# Side-chain replacements in a nanobody against ribosome hibernation promoting factor

The target is ribosome hibernation promoting factor from Planctomycetota.

Target sequence: MRVQITAKHVDMTDEIRDYAEERGEKLGRFYDRITAVDVVLTRDGNDYGAEMICHGTRGQKLMAKLSHEDLFAAIDLVTDKMERQVTKLKEKVRGHHARETPKLSAGVELPSPDQEQYGEDWL

Starting nanobody, numbered sequentially along its chain: QVQLVESGGGLVQPGGSLRLSCAASGSTSNIVMWGWYRQAPGEQRESVASMLIYGKINYADSVKGRFTISRDNAKNTVALQMNSLKPEDTAVYYCHAALEINDRVKSYWGQGTQVTVSS

Computed backbone of the complex, before any changes:
């Protein structure tokens, strides 16, 4: 699994790079079907943007983004947002033989097609 | 869009304990992170503890093992249990909440509560 950190208008220190890399690597330990994680850090005025893109073994793509005034907090929060998406994907794959869960008020769309199509069926 | 109100500060002897509490009102459903920060005179505000809404907790190294952050989702409150207090813990303590709306996260702060650790 590869983790790549890109900065746009952010002074990329070793501290920032190491922090973002650790968070991206955590996702690979969390779900072994992730092949690459891209983290894009930006600055626009008073805010920092953090975007995280996870690539799956079958070409799946999950994306999370947000902005916040504190860069390290933005990295933590975007990682947490991605983990929630990955958790929903993992639970759908594992639970397709389980008793139907209580109805949810809304479905979740996944960003890319998958040959297994588990993401398109979860509601 | 949230108001945060801290309570529980005061004067305590070294080795003592205090429990801070923070109540949130307003648009609380958008909270994605809780935190406690502190600021001593002439210093910058520093993070003491943070809690992501789905459970990850971080502490500053100087308070690990002595301080515990917790929350009550039903009451929209967060607390900081402070044990084994030291004079260097003397500061104004601020409750913090981060709210996410349309992929933007904005910080909200309480007014602060004074904690003084002195014999």
């Amino acid at each position: 699994m590869r983790v790549q950190i890109t900065a746009k208008h952010v002074d990329m220190t070793d501290e920032i790079r190491d922090y973002a890399e650790e968070r991206g690597e955590k996702l690979g330990r969390f779900y072994d079907r992730i092949t690459a994680v891209d983290v894009v850090l930006t600055r626009d005025g008073n805010d920092y943007g953090a975007e995280m893109i996870c690539h799956g073994t079958r070409g799946q793509k999950l994306m999370a983004k947000l902005s916040h005034e504190d860069l390290f907090a933005a990295i933590d929060l975007v990682t947490d947002k991605m983990e929630r998406q990955v958790t929903k994907l993992k639970e759908k794959v594992r639970g397709h033989h389980a008793r139907e869960t209580p109805k949810l008020s809304a479905g979740v769309e996944l960003p890319s097609p998958d040959q297994e199509q588990y993401g398109e069926d979860w509601l | 869009q949230v108001q945060l109100v801290e309570s529980g500060g005061g004067l305590v002897q070294p080795g003592g304990s205090l429990r801070l509490s923070c109540a949130a009102s307003g648009s609380t459903s958008n909270i994605v992170m809780w935190g406690w920060y502190r600021q001593a005179p002439g210093e910058q505000r520093e993070s003491v503890a943070s809690m992501l809404i789905y459970g990850k907790i971080n502490y500053a190294d100087s308070v690990k093992g002595r301080f515990t952050i917790s929350r009550d989702n039903a009451k929209n409150t967060v607390a900081l249990q402070m044990n084994s207090l030291k004079p260097e813990d003397t500061a104004v303590y601020y409750c913090h909440a981060a709210l996410e709306i349309n992929d933007r996260v904005k910080s909200y702060w309480g007014q602060g509560t004074q904690v003084t650790v002195s014999s």

All structures and outcomes here are computed, and none rests on a binding measurement.

## Tyrosine 54 to valine, asparagine 58 to leucine

With Val54 and Leu58 in CDR2, the nanobody is predicted to bind far worse than the starting design. Its Tyr54 rests against the target's Arg84, while its Asn58 has no steady partner. The mutant cannot be placed reliably, so loss of the aromatic contact is only a possible cause.

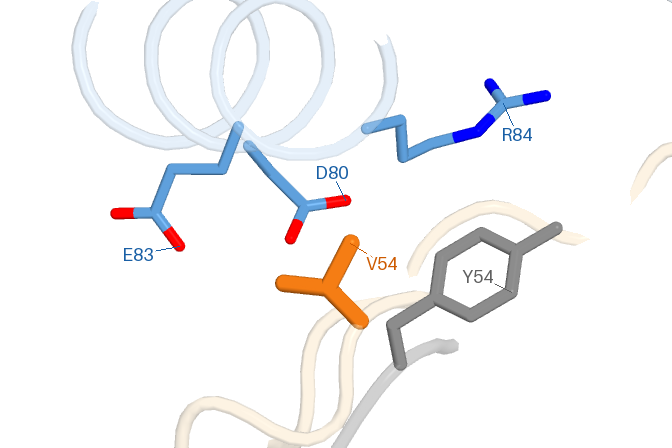
Tyrosine 54 to valine, with the old side chain gray, the new one orange and target Asp80, Glu83 and Arg84 blue. Throughout, dashed lines are the polar contacts of just the one model drawn; some don't hold up in repeat predictions, and the text doesn't count them.

## Valine 32 to leucine, valine 105 to leucine

Leucines at 32 and 105 bring a large predicted loss against the starting design. Originally, Val32 in CDR1 touches target Leu77, and Val105 in CDR3 lies against target Leu66, His68 and Leu77. No dependable complex emerges, perhaps because one or both sites lack room for a longer side chain.

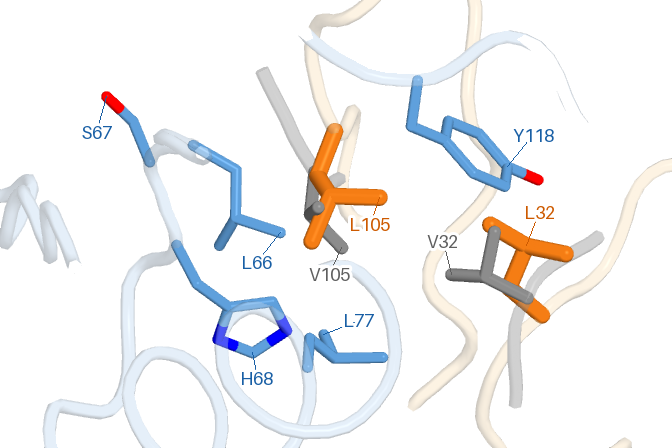
Valine 32 to leucine and valine 105 to leucine, with target Leu66, Ser67, His68, Leu77 and Tyr118.

## Valine 105 to alanine

The Ala105 mutant is predicted to bind better and becomes the best design so far. Alanine keeps the backbone pairing with Ser67 and the contacts with Leu66 and His68 on the target's strand, but gives up Leu77 and a hydrogen bond to His68. The binder's Glu100 gains contact with target Leu66 and a salt bridge to Arg84, suggesting that the smaller residue lets CDR3 settle more favorably.

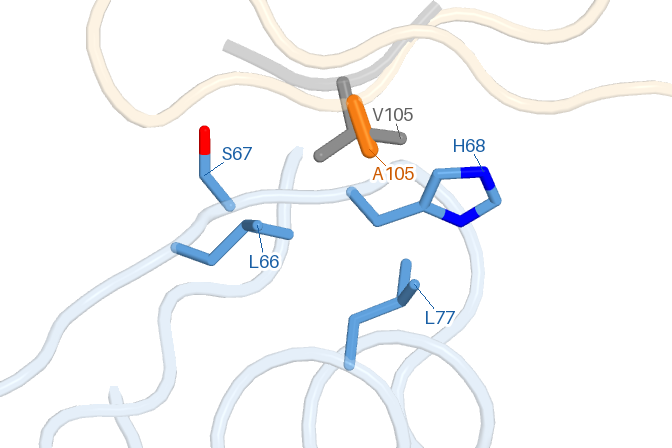
Valine 105 to alanine, the old binder laid onto the new pose, with target Leu66, Ser67, His68 and Leu77.

## Methionine 33 to glutamine, arginine 104 to threonine

Adding Gln33 and Thr104 gives a mutant that underperforms in silico. Glutamine keeps methionine's contact with target Leu77 and adds a hydrogen bond to Asp80, but threonine loses arginine's salt bridge to target Asp47. The nanobody shifts, separating its Val32 from target Leu77 and its Glu100 from target Arg84. These losses appear to outweigh the new bond.

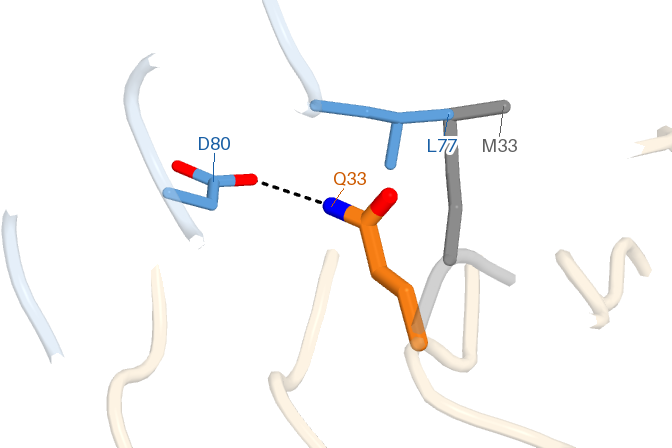
Methionine 33 to glutamine, with target Leu77 and Asp80.

## Leucine 52 to phenylalanine, glutamate 100 to leucine

Phe52 and Leu100 together produce a large predicted loss. In the best design so far, Leu52 lies against target Asp76 and Asp80, and Glu100 forms salt bridges with target Lys81 and Arg84. The mutant has no trustworthy placement; either crowding against the helix or the missing charge could be responsible.

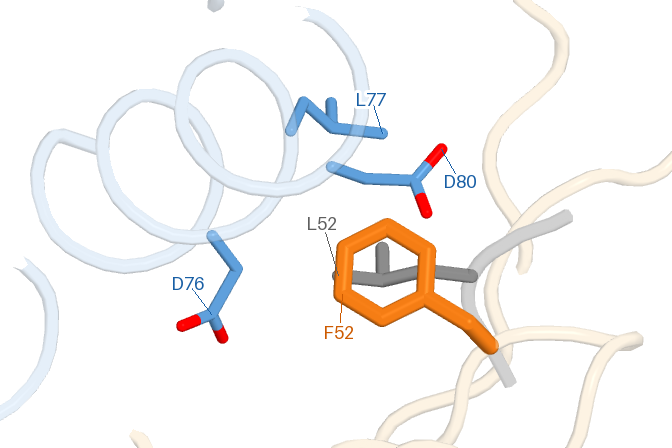
Leucine 52 to phenylalanine, with target Asp76, Leu77 and Asp80.

## Aspartate 103 to glutamate, arginine 104 to tyrosine

The mutant with Glu103 and Tyr104 outperforms the best design so far in silico, and both replacements are carried forward. Glu103 retains contact with target Lys65 and backbone pairing with Ser67, but loses aspartate's salt bridge to Lys81. Tyr104 exchanges the salt bridge to target Asp47 for a hydrogen bond and rests against Asp47 and Ser67. That packing may compensate for the lost charge pairs, which also include binder Glu100 with target Arg84, but neither replacement is isolated.

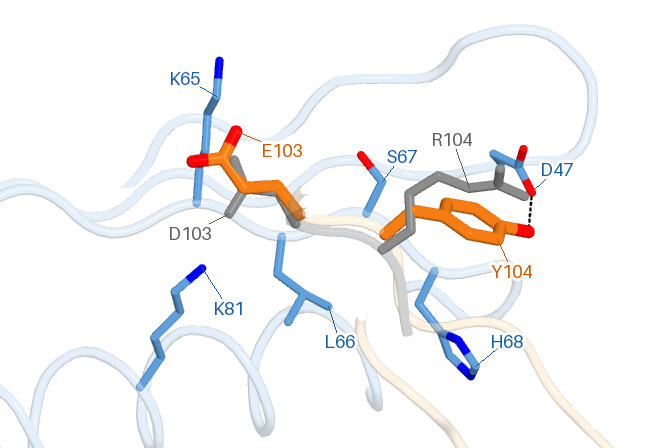
Aspartate 103 to glutamate and arginine 104 to tyrosine, with target Asp47, Lys65, Ser67 and Lys81.

## Alanine 98 to leucine

With leucine at 98, the nanobody is predicted to bind far worse. Its Ala98 only grazes target His68, yet enlarging it leaves no reliable complex. Leucine may overfill the space or disturb the shape of CDR3.

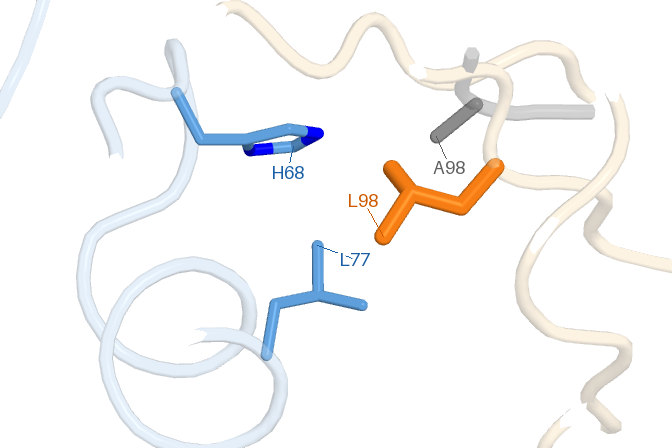
Alanine 98 to leucine, with target His68 and Leu77.

## Glutamate 103 to threonine, alanine 105 to asparagine

Introducing Thr103 and Asn105 causes a large predicted loss. Both positions lose their backbone hydrogen bonds to target Ser67, and binder Tyr104 leaves target Asp47. New hydrogen bonds, from binder Tyr37 to target Asp70 and binder His96 to target His68, apparently cannot replace the strand pairing. Side-chain changes can thus undo bonds made by the backbone.

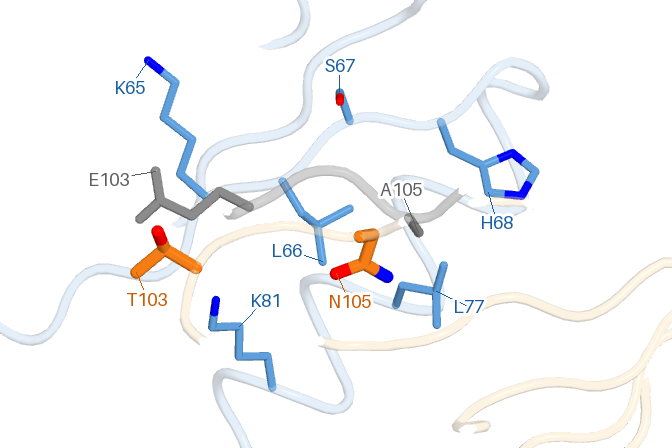
Glutamate 103 to threonine and alanine 105 to asparagine, with target Lys65, Leu66, Ser67 and His68.

## Alanine 105 to serine

Serine at 105 underperforms alanine in silico. It keeps the backbone pairing with target Ser67 and adds a hydrogen bond to that backbone, but loses the packing against Leu66 and His68. Binder Tyr104 also loses its bond to target Asp47. Although new contacts form elsewhere, the site seems to prefer a nonpolar methyl group.

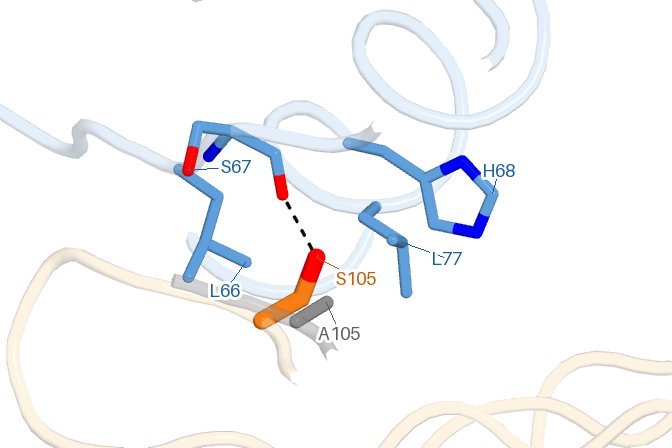
Alanine 105 to serine, with target Leu66, Ser67, His68 and Leu77.

## Isoleucine 53 to tyrosine, tyrosine 104 to arginine

The combination of Tyr53 and Arg104 is predicted to bind worse. Where isoleucine only brushes target Asp80, Tyr53 makes a backbone hydrogen bond to it and leans on target Arg84. Arg104 recovers the salt bridge to target Asp47 but lacks tyrosine's packing, and binder Ala105 loses a backbone bond to target His68 that the best design so far has regained. These mixed changes do not clearly explain the result.

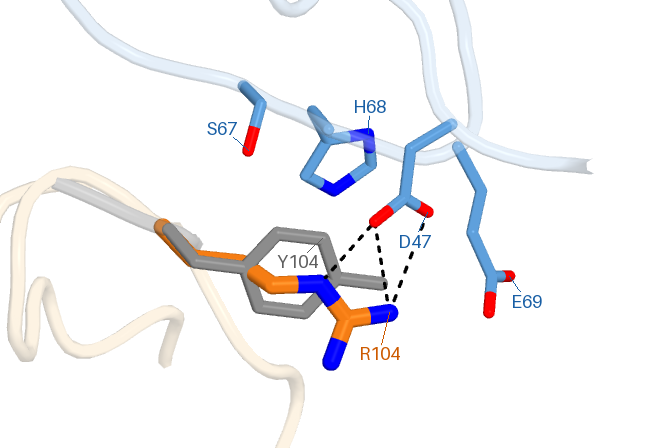
Tyrosine 104 to arginine, with target Asp47, Ser67, His68 and Glu69.

## Tyrosine 104 to tryptophan

Tryptophan at 104 gives a large predicted loss. It still lies against target Asp47 and Ser67, but the hydrogen bond to Asp47 disappears, the nanobody moves, and its Ala105 loses the bond to target His68. Tyrosine's hydroxyl and smaller ring probably suit this site in a way that aromatic surface alone does not.

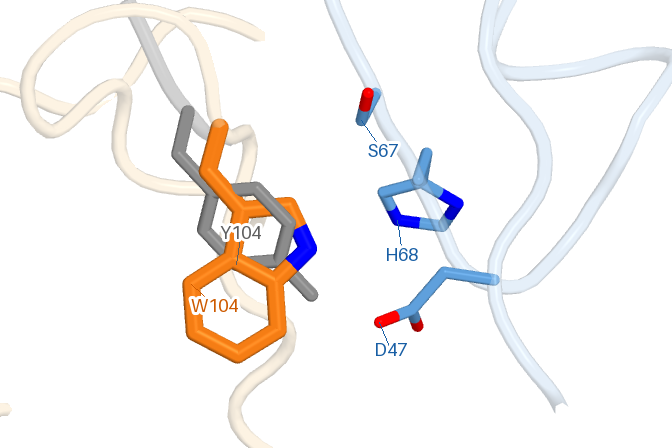
Tyrosine 104 to tryptophan, the old binder laid onto the new pose, with target Asp47, Ser67 and His68.

## Tyrosine 54 to tryptophan, glutamate 100 to isoleucine

The mutant bearing Trp54 and Ile100 underperforms by a wide margin in silico. It enlarges the ring that meets target Arg84 and removes the carboxylate that pairs with target Lys81, and no credible complex results. Both mutants lacking Glu100 fare badly, hinting that its charge matters, although each carries a second replacement.

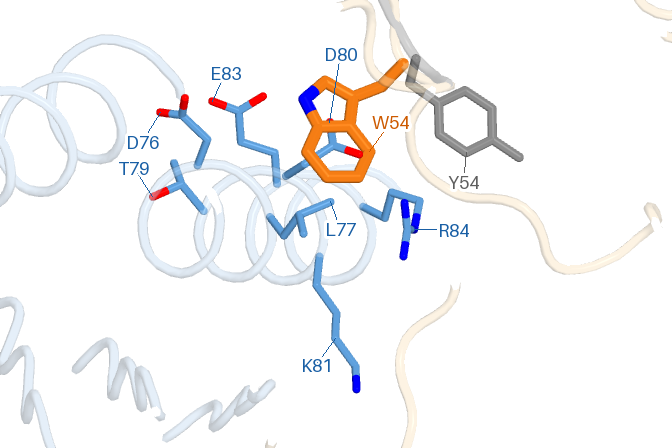
Tyrosine 54 to tryptophan, the mutant laid onto the earlier design's pose, with target residues including Asp80, Lys81, Glu83 and Arg84.

## Leucine 52 to glutamine, alanine 98 to valine

With Gln52 and Val98, the design is predicted to bind far worse. Binder Leu52 covers Asp76, Leu77 and Asp80 on the target's helix, whereas glutamine only skims Asp80 and Arg84. In the shifted complex, binder Val98 reaches target Leu77 while binder Val32 leaves it. Weaker nonpolar packing along the helix is a plausible cause.

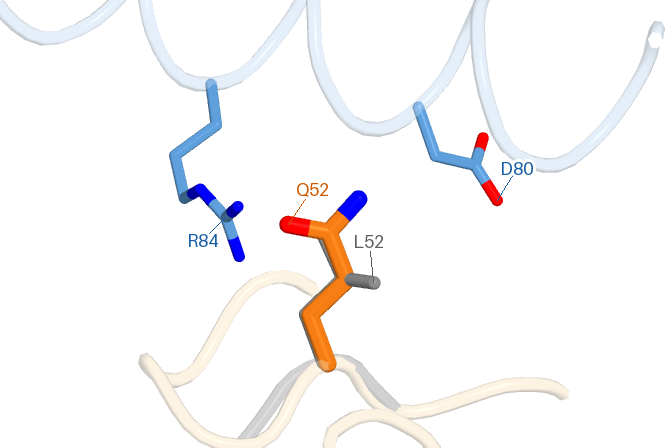
Leucine 52 to glutamine, the old binder laid onto the new pose, with target Asp80 and Arg84.

## Asparagine 58 to glutamine, alanine 105 to tryptophan

Gln58 with Trp105 brings a large predicted loss. In the best design so far, Asn58 hydrogen bonds to target Asp76 and Ala105 fits against target Leu66 and His68. The mutant's placement is uncertain, but tryptophan is probably too bulky for a site that favors alanine over valine.

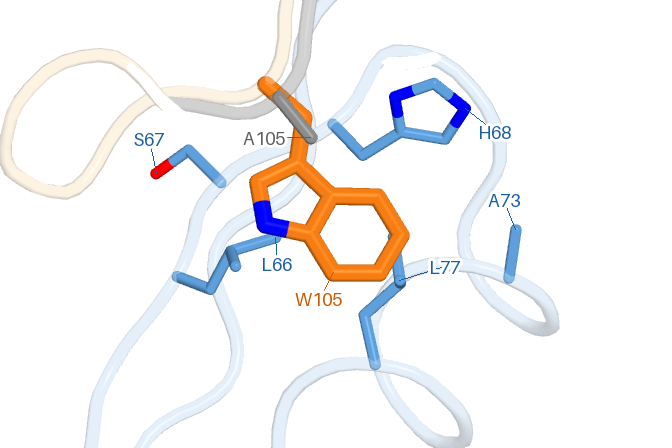
Alanine 105 to tryptophan, the mutant laid onto the earlier design's pose, with target Leu66, Ser67, His68, Ala73 and Leu77.

## Valine 32 to serine, serine 107 to threonine

The Ser32 and Thr107 mutant underperforms severely in silico. Serine removes the nonpolar group that meets target Leu77, and threonine adds a branch beside the hydroxyl that bonds to target Glu69. Without a reliable complex, the contacts cannot show which matters more.

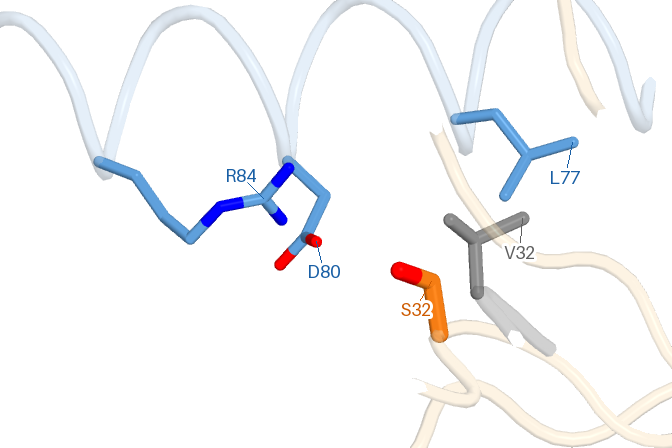
Valine 32 to serine, with target Leu77, Asp80 and Arg84.

## Isoleucine 53 to leucine, tyrosine 54 to alanine

Leu53 and Ala54 yield a predicted gain and join the best design so far. Position 53, previously just grazing target Asp80, takes over tyrosine's contact with target Arg84. Ala54 makes a backbone hydrogen bond to target Asp80 and touches Glu83. The pair seems to fit CDR2 more closely to the helix, though their contributions cannot be separated.

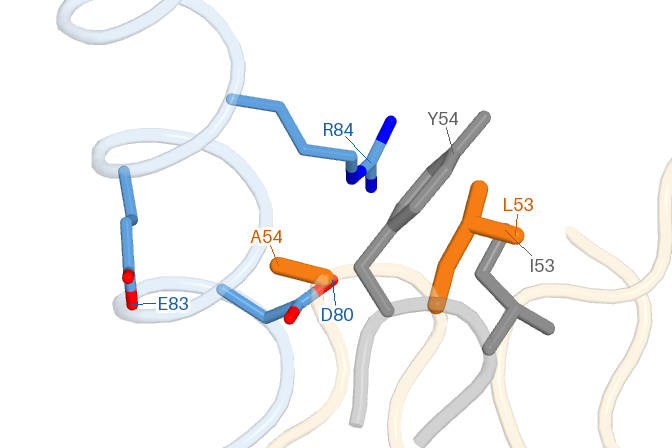
Isoleucine 53 to leucine and tyrosine 54 to alanine, with target Asp80, Glu83 and Arg84.

## Alanine 98 to valine, tyrosine 104 to arginine

The mutant with Val98 and Arg104 is predicted to bind about equally well and is not kept. Valine reaches target Leu77, where alanine has no steady contact, and arginine trades tyrosine's hydrogen bond and packing for a salt bridge to target Asp47. Meanwhile, binder Leu52 leaves target Asp76 and Leu77, and binder Asn58 loses its bond to Asp76. The gains and losses may cancel.

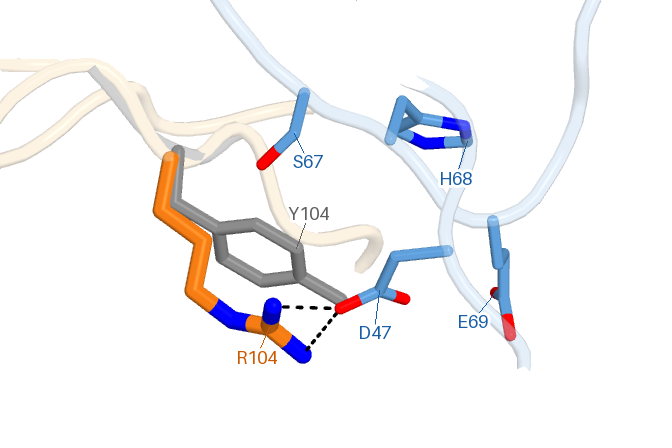
Tyrosine 104 to arginine, with target Asp47, Ser67, His68 and Glu69.

## Leucine 53 to glutamine, alanine 54 to aspartate

Gln53 and Asp54 result in a predicted loss. Glutamine hydrogen bonds to target Arg84 in place of leucine's packing. Aspartate loses the backbone bond to target Asp80 and brings negative charge close to Asp80 and Glu83. Repulsion plausibly outweighs the new contacts, including a salt bridge from binder Lys56 to target Glu83.

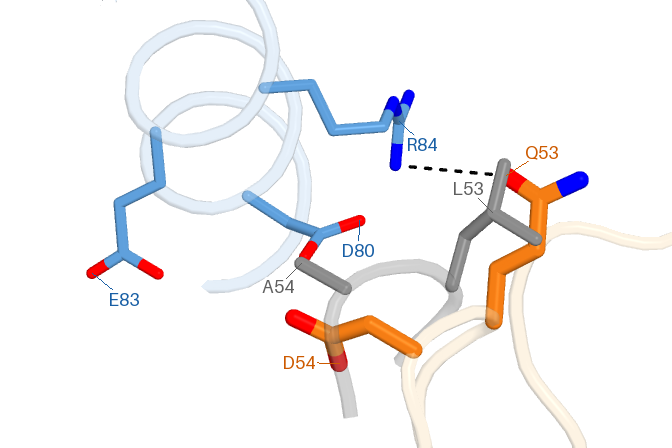
Leucine 53 to glutamine and alanine 54 to aspartate, with target Asp80, Glu83 and Arg84.

## The final design and what the predictions favor

The overall best design is predicted to bind far better than the start, with a confidently modelled interface. It combines isoleucine 53 to leucine, tyrosine 54 to alanine, aspartate 103 to glutamate, arginine 104 to tyrosine and valine 105 to alanine.

Final sequence: QVQLVESGGGLVQPGGSLRLSCAASGSTSNIVMWGWYRQAPGEQRESVASMLLAGKINYADSVKGRFTISRDNAKNTVALQMNSLKPEDTAVYYCHAALEINEYAKSYWGQGTQVTVSS

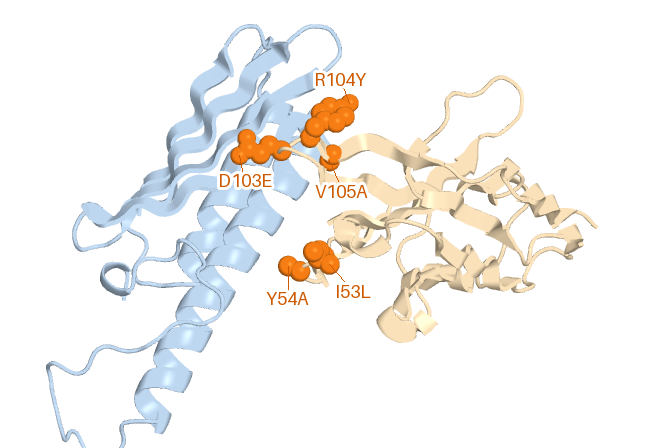
The final complex, with the target pale blue, the binder pale orange and side chains that differ from the start as orange spheres.

Along the target's strand, the predictions favor backbone pairing of binder positions 103 and 105 with Ser67. The clearest preference is for a small nonpolar residue at 105. Tyrosine suits 104, where it bonds to target Asp47, although arginine is tolerated in one combination. Binder Ser107 supplies a hydroxyl to target Glu69.

Along the target's helix, the evidence comes from paired replacements and is less certain. The predictions favor nonpolar residues at binder positions 32, 33 and 52 around target Leu77, leucine at 53 against target Arg84, alanine at 54 beside target Asp80, asparagine at 58 for target Asp76, and glutamate at 100 for target Lys81.

They disfavor bulky or polar residues at binder position 105, leucine at 98 and tryptophan at 104, and, more tentatively, polar residues at 32 or 52, loss of the charge at 100 and a negative charge at 54.